A binder for this site on the bacterial Helix-turn-helix type 11 domain-containing protein faces a chemical problem: oily and aromatic side chains lie among charged ones. Covering nonpolar surface is generally favorable, whereas taking water away from a charge carries a cost.

Target sequence: MQKIFMTAKEVQDFLEVSKTTAYQLINEMNQELTKLGYRVQRGKVNRQYFIEKYCYGNEVRKEV

Starting minibinder, 92 residues: GPTPDEIVEQFIEAKKQFREALEDPENGERKLRRTIRKLKRLIDAVQRHIDEARRLGDKRQLRRVQNIFKNFQKILKVFQRSLKEFIKRMAQ

Every structure and effect on binding described here comes from computation, not experiment. Each mutant is made from the working design, the best so far. Target residues are marked as such, and all others belong to the binder.

E9 in helix 1 forms a salt bridge with target R47. Would E9→R strengthen the binder's grip?

Prediction: No, it weakens the grip. No reliable bound arrangement emerges, plausibly because an attraction gives way to repulsion between two arginines.

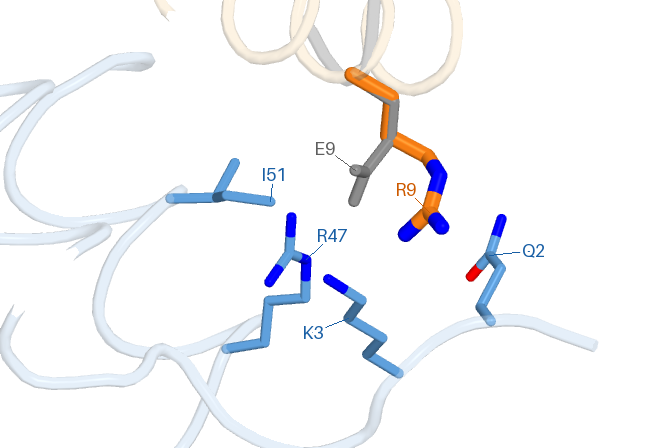
E9→R overlaid on the earlier pose near target R47 and I51, with the old side chain gray, the new one orange and target residues blue. Each close-up shows one of several predicted models, with close polar atoms joined by dashes; a bond that most other predictions lack is treated as absent in the text.

K15 in helix 1 rests against target F14, hydrogen-bonds to its backbone and pairs with target E16. Would the K15→A mutant outcompete the working design?

Prediction: Yes, plausibly by a wide margin, and it becomes the working design. A15 keeps only the packing on target F14, but F72 and I75 now reach that ring too, and F72 meets target C55. Removing the long lysine may let helix 3 settle closer, repaying the lost polar bonds.

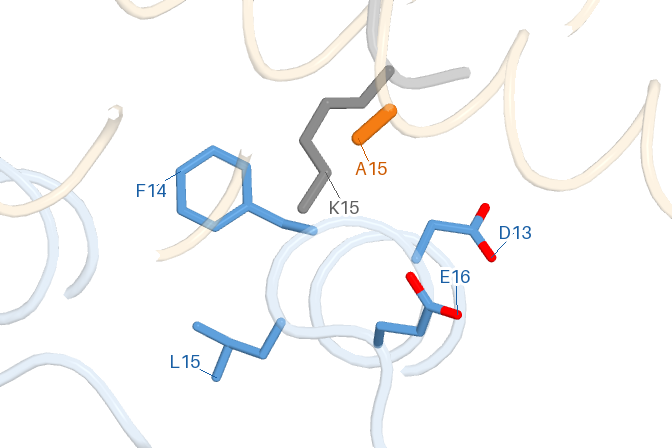
K15→A beside target D13, F14 and E16.

R64 in helix 3 forms a salt bridge with target E52 and leans on target Y56. Does R64→A make the binder stick better?

Prediction: No, it makes binding much worse. Alanine still touches target Y56, but the bridge disappears and P4 loses that tyrosine. The charge pair probably anchors this end of the interface.

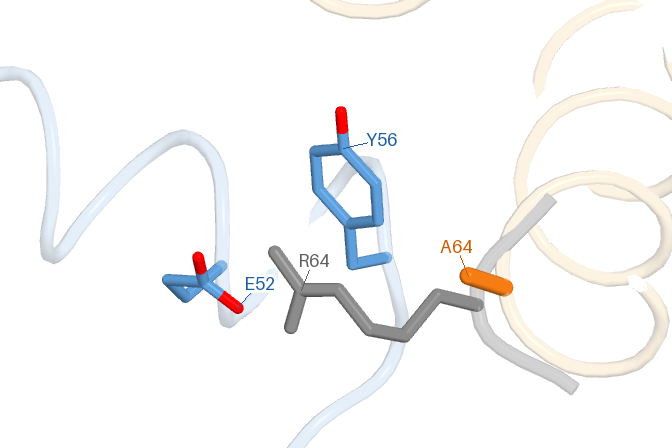
R64→A beside target E52 and Y56.

E9 pairs with target R47, while R63 in helix 3 grazes target N58. Would E9→D with R63→M strengthen the grip?

Prediction: No, the grip weakens. D9 preserves the salt bridge, and M63 has no lasting partner. These contacts do not explain the decline, and neither mutation can be singled out.

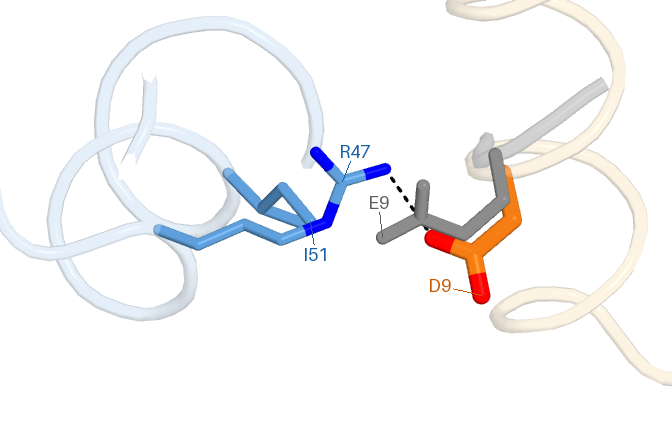
E9→D beside target R47 and I51.

In helix 3, N67 hydrogen-bonds to the backbone of target Y56 and touches target G57, while K70 brushes target N58. Would a mutant combining N67→K and K70→E with E9→D, opposite target R47, outcompete the working design?

Prediction: No, plausibly it would lose badly. Its placement on the target is uncertain. Loss of the asparagine's hydrogen bond may contribute, though the three effects cannot be separated.

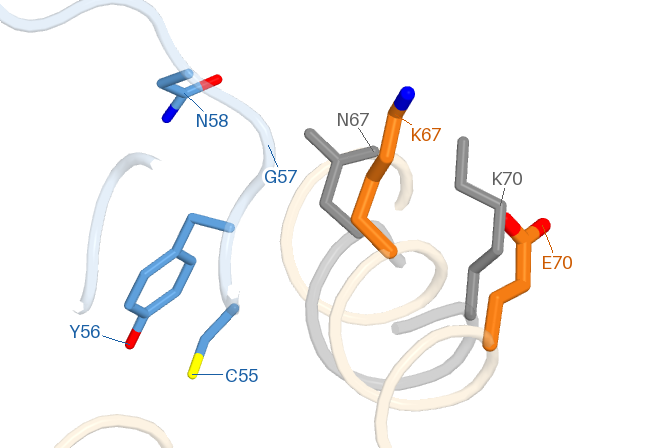
N67→K and K70→E near target Y56, G57 and N58.

Does R64→L, which puts a sizable nonpolar residue where arginine meets target E52 and Y56, make the binder stick better?

Prediction: No, binding is much worse. Like alanine, leucine touches target Y56 but cannot pair with target E52, suggesting that nonpolar bulk is no substitute for the charge.

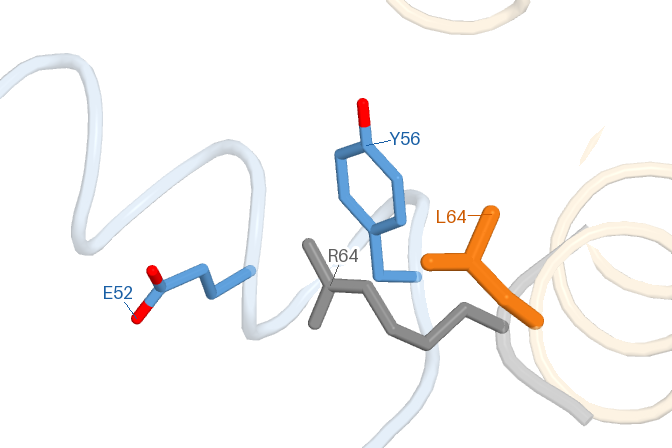
R64→L beside target E52 and Y56.

V8 in helix 1 sits against target I51 and C55. I68 in helix 3 touches target Y56 and shares a backbone hydrogen bond with target C55. Would V8→I with I68→V strengthen the grip?

Prediction: Yes, binding strengthens, and both mutations are kept. I8 additionally reaches target Y56, while V68 preserves its predecessor's contacts. One position gains a carbon and the other loses one, perhaps giving a better joint fit around the tyrosine.

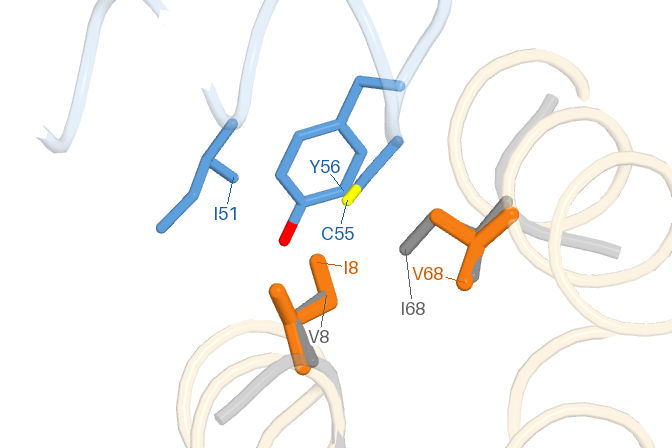
V8→I and I68→V beside target I51, C55 and Y56.

R64 engages target E52 and Y56, and I75 in helix 3 lies against target F14. Would a mutant with R64→W and I75→M outcompete the working design?

Prediction: No, plausibly it would fall far behind. No dependable complex emerges. Losing the salt bridge could be enough, judging by the single mutations at 64, so the methionine's effect remains unknown.

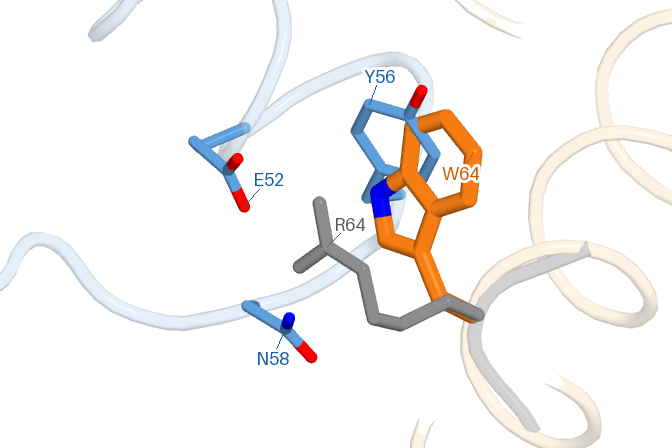
R64→W overlaid on the earlier pose near target E52 and Y56.

F79 in helix 3 rests on target E16. Does F79→W make the binder stick better?

Prediction: No, it makes binding worse. Tryptophan gains a hydrogen bond to target E16, but A15, F72 and I75 all lose target F14. The larger ring seems to buy a polar bond at the expense of nonpolar packing.

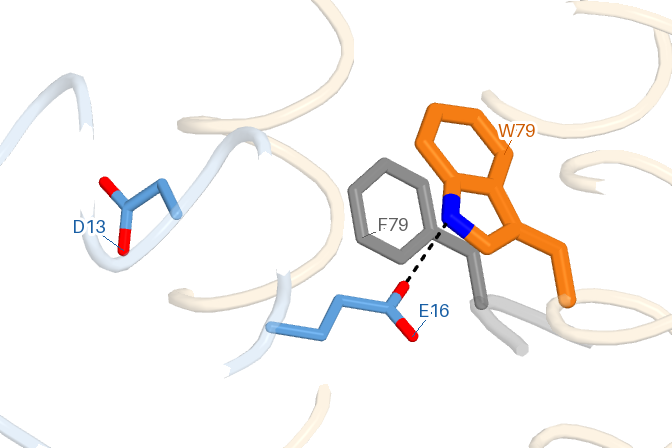
F79→W beside target D13 and E16.

E9 and R64 form salt bridges with target R47 and E52, respectively. Would E9→Y with R64→L strengthen the grip?

Prediction: No, it weakens greatly. Y9 lies against target Q2, R47 and I51 and hydrogen-bonds to target Q48, and K16 pairs with target E10. However, both original bridges vanish, and F72 leaves target F14. R64→L is very costly alone, so the tyrosine need not be to blame.

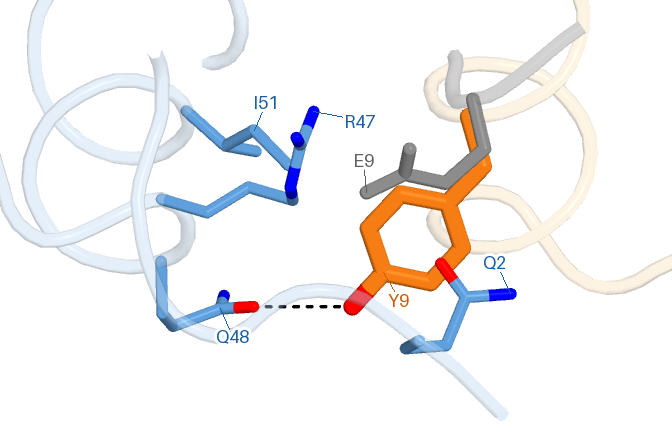
E9→Y among target Q2, R47, Q48 and I51.

P4 in helix 1 and V68 both touch target Y56, while V78 in helix 3 meets target E16. Would a mutant with P4→V, V68→W and V78→K outcompete the working design?

Prediction: No, plausibly it would lose heavily. V4 and K78 retain those contacts, and K78 adds a hydrogen bond to the backbone of target L15. W68 rests on target C55 but loses its backbone bond there and its contact with target Y56, while D5 loses its backbone bond to that tyrosine. Crowding by tryptophan is a likely cause, though it is not tested alone.

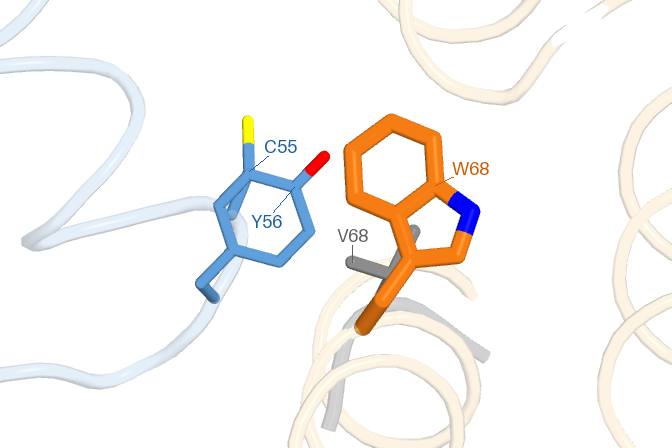
V68→W beside target C55 and Y56.

In helix 1, F11 lies against target F14 and K16 grazes target D13. In helix 3, N71 hydrogen-bonds to the backbone of target Y54 and C55. Do F11→A, K16→G and N71→L together make the binder stick better?

Prediction: Yes, binding improves, and all three join the working design. L71 covers target F14 and C55, while A11 and G16 make only glancing contact. I12 trades target I51 for target E10, A15 gains target D13, and F79 leaves target E16. Leucine may take over nonpolar surface vacated by F11, but the credit belongs to the set.

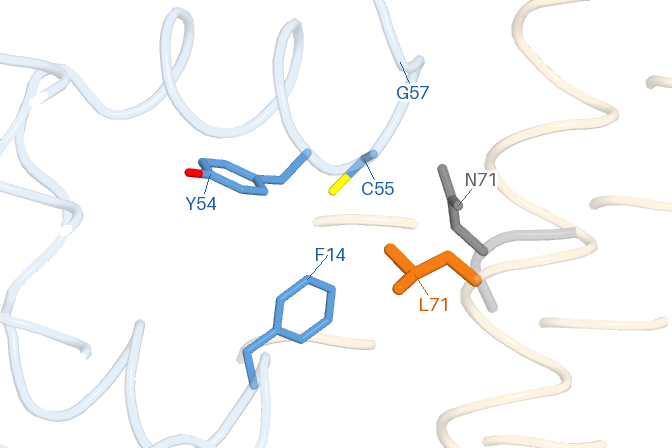
N71→L beside target F14, Y54 and C55.

A11 skims target F14, R60 in helix 3 brushes target N58, and R64 pairs with target E52. Would A11→F, R60→L and R64→E strengthen the grip?

Prediction: No, they weaken it sharply, leaving no trustworthy bound structure. E64 would face a like charge in target E52, a plausible cause, although the other mutations may contribute.

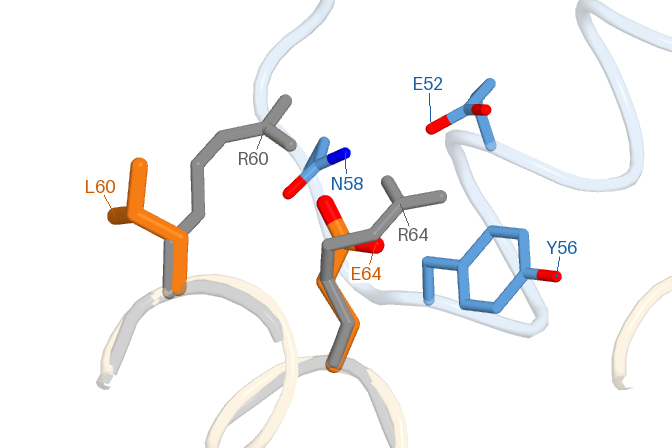
R64→E and R60→L overlaid on the earlier pose near target E52, Y56 and N58.

R60 and R63 lightly touch target N58, and R63 also skims target G57. Would a mutant with R60→K and R63→K outcompete the working design?

Prediction: Plausibly not; they look evenly matched, so the arginines stay. Neither lysine holds a steady contact, but the charges are preserved and there is probably little to lose at this edge.

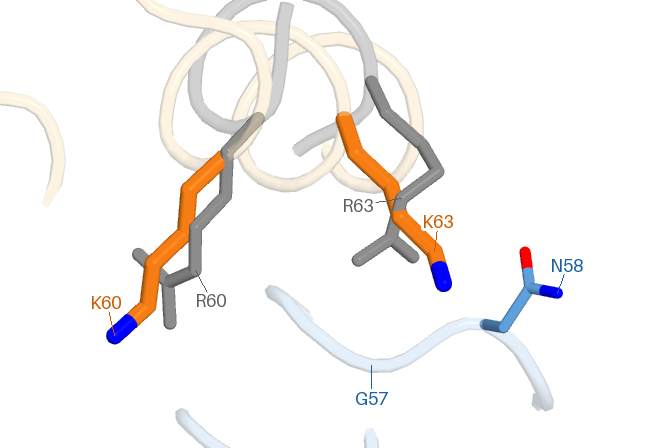
R60→K and R63→K near target G57 and N58.

I12 in helix 1 nestles against target M6, E10 and F14. Does I12→M make the binder stick better?

Prediction: No, binding worsens. Methionine keeps target M6 and F14 and exchanges target E10 for target F50 and I51. The contacts alone do not explain this; a flexible chain may cost more to hold still than branched isoleucine.

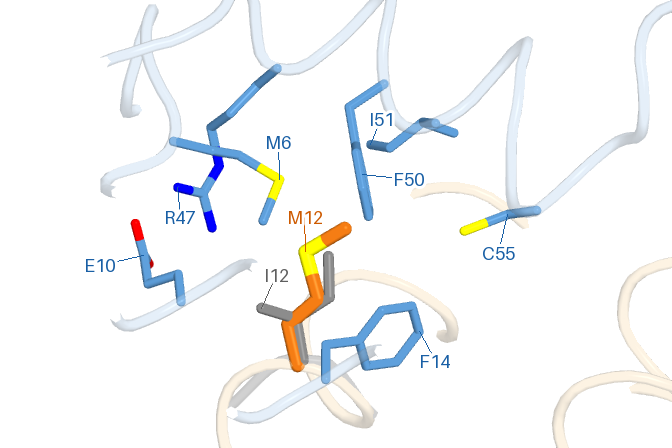
I12→M among target M6, E10, F14, F50 and I51.

I8 contacts target I51, C55 and Y56, while A11 and G16 graze target F14 and D13, respectively. Would I8→V, A11→P and G16→A strengthen the grip?

Prediction: No, the grip is far weaker, and the binder finds no convincing position. Proline lacks the backbone hydrogen that a helix relies on and may distort helix 1, while valine may reduce packing. Their shares are unresolved.

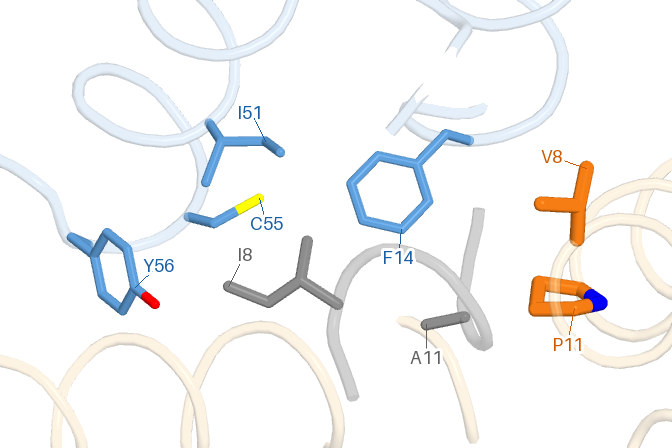
I8→V and A11→P overlaid on the earlier pose near target F14, I51, C55 and Y56.

N27 lies in a loop with no regular target contact. Would the N27→K mutant outcompete the working design?

Prediction: Plausibly not; they look level, and N27 stays. Lysine finds no partner either, presumably being too far from the interface.

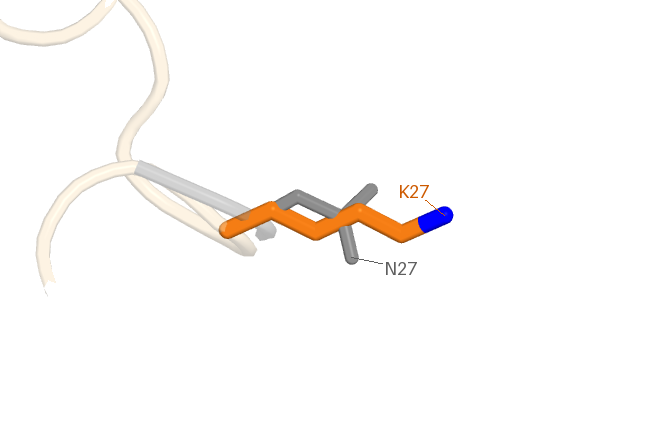
N27→K, with no target residue close enough to draw.

V78 rests against target E16. Does V78→D make the binder stick better?

Prediction: No, binding stays roughly where it is, and valine is retained. Aspartate maintains the contact despite bringing like charges together. Water may screen the repulsion at this margin of the site.

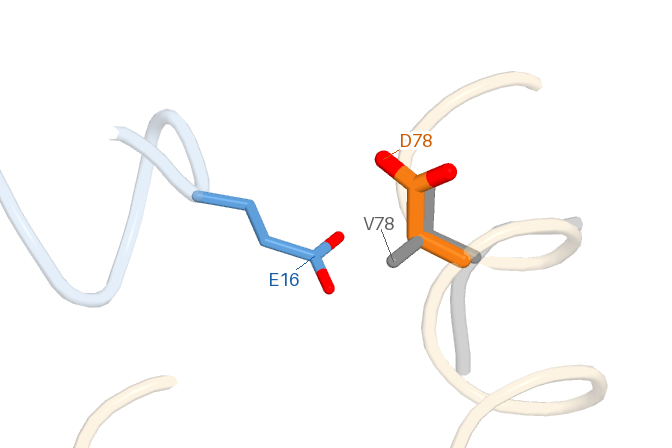
V78→D beside target E16.

A15 sits against target D13 and F14. Would A15→S strengthen the grip?

Prediction: No, the grip hardly changes, so alanine remains. Serine touches the same residues, consistent with small size being what matters here.

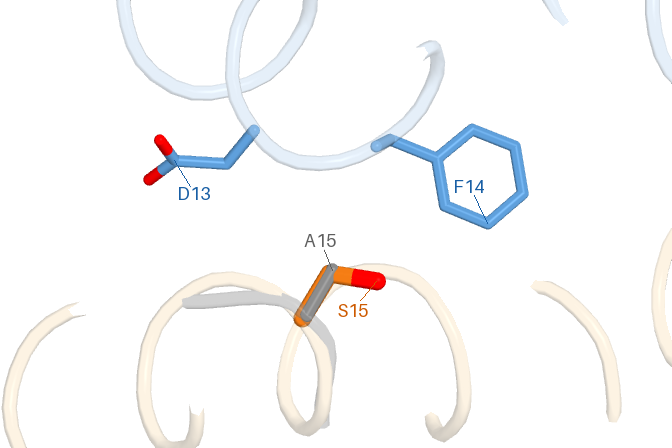
A15→S beside target D13 and F14.

The best design overall carries V8→I, F11→A, K15→A, K16→G, I68→V and N71→L, and is predicted to bind far better than the start.

Final sequence: GPTPDEIIEQAIEAAGQFREALEDPENGERKLRRTIRKLKRLIDAVQRHIDEARRLGDKRQLRRVQNVFKLFQKILKVFQRSLKEFIKRMAQ

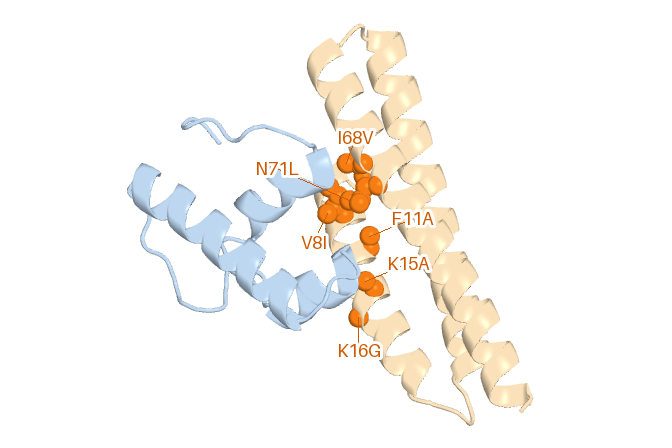
The final complex, with the target pale blue, the binder pale orange and side chains that differ from the start as orange spheres.

Against this target, the predictions favor a nonpolar center built from helices 1 and 3. I8 and V68 cover target C55 and Y56, while I12, L71 and I75 gather around target F14. Position 15 does best with a small residue, alanine or serine. The gains at 8 and 68, and at 11, 16 and 71, are supported only as combinations.

Around that center, the predictions favor arginine at 64 opposite target E52 and glutamate at 9 opposite target R47, with P4 packing against target Y56 and D5 and N67 hydrogen-bonding to it. They argue against removing or reversing those charges, against methionine at 12 and tryptophan at 79, and, less directly, against tryptophan at 68 or proline at 11. An added hydrogen bond is not expected to help when it comes at the cost of close packing around target F14 or Y56.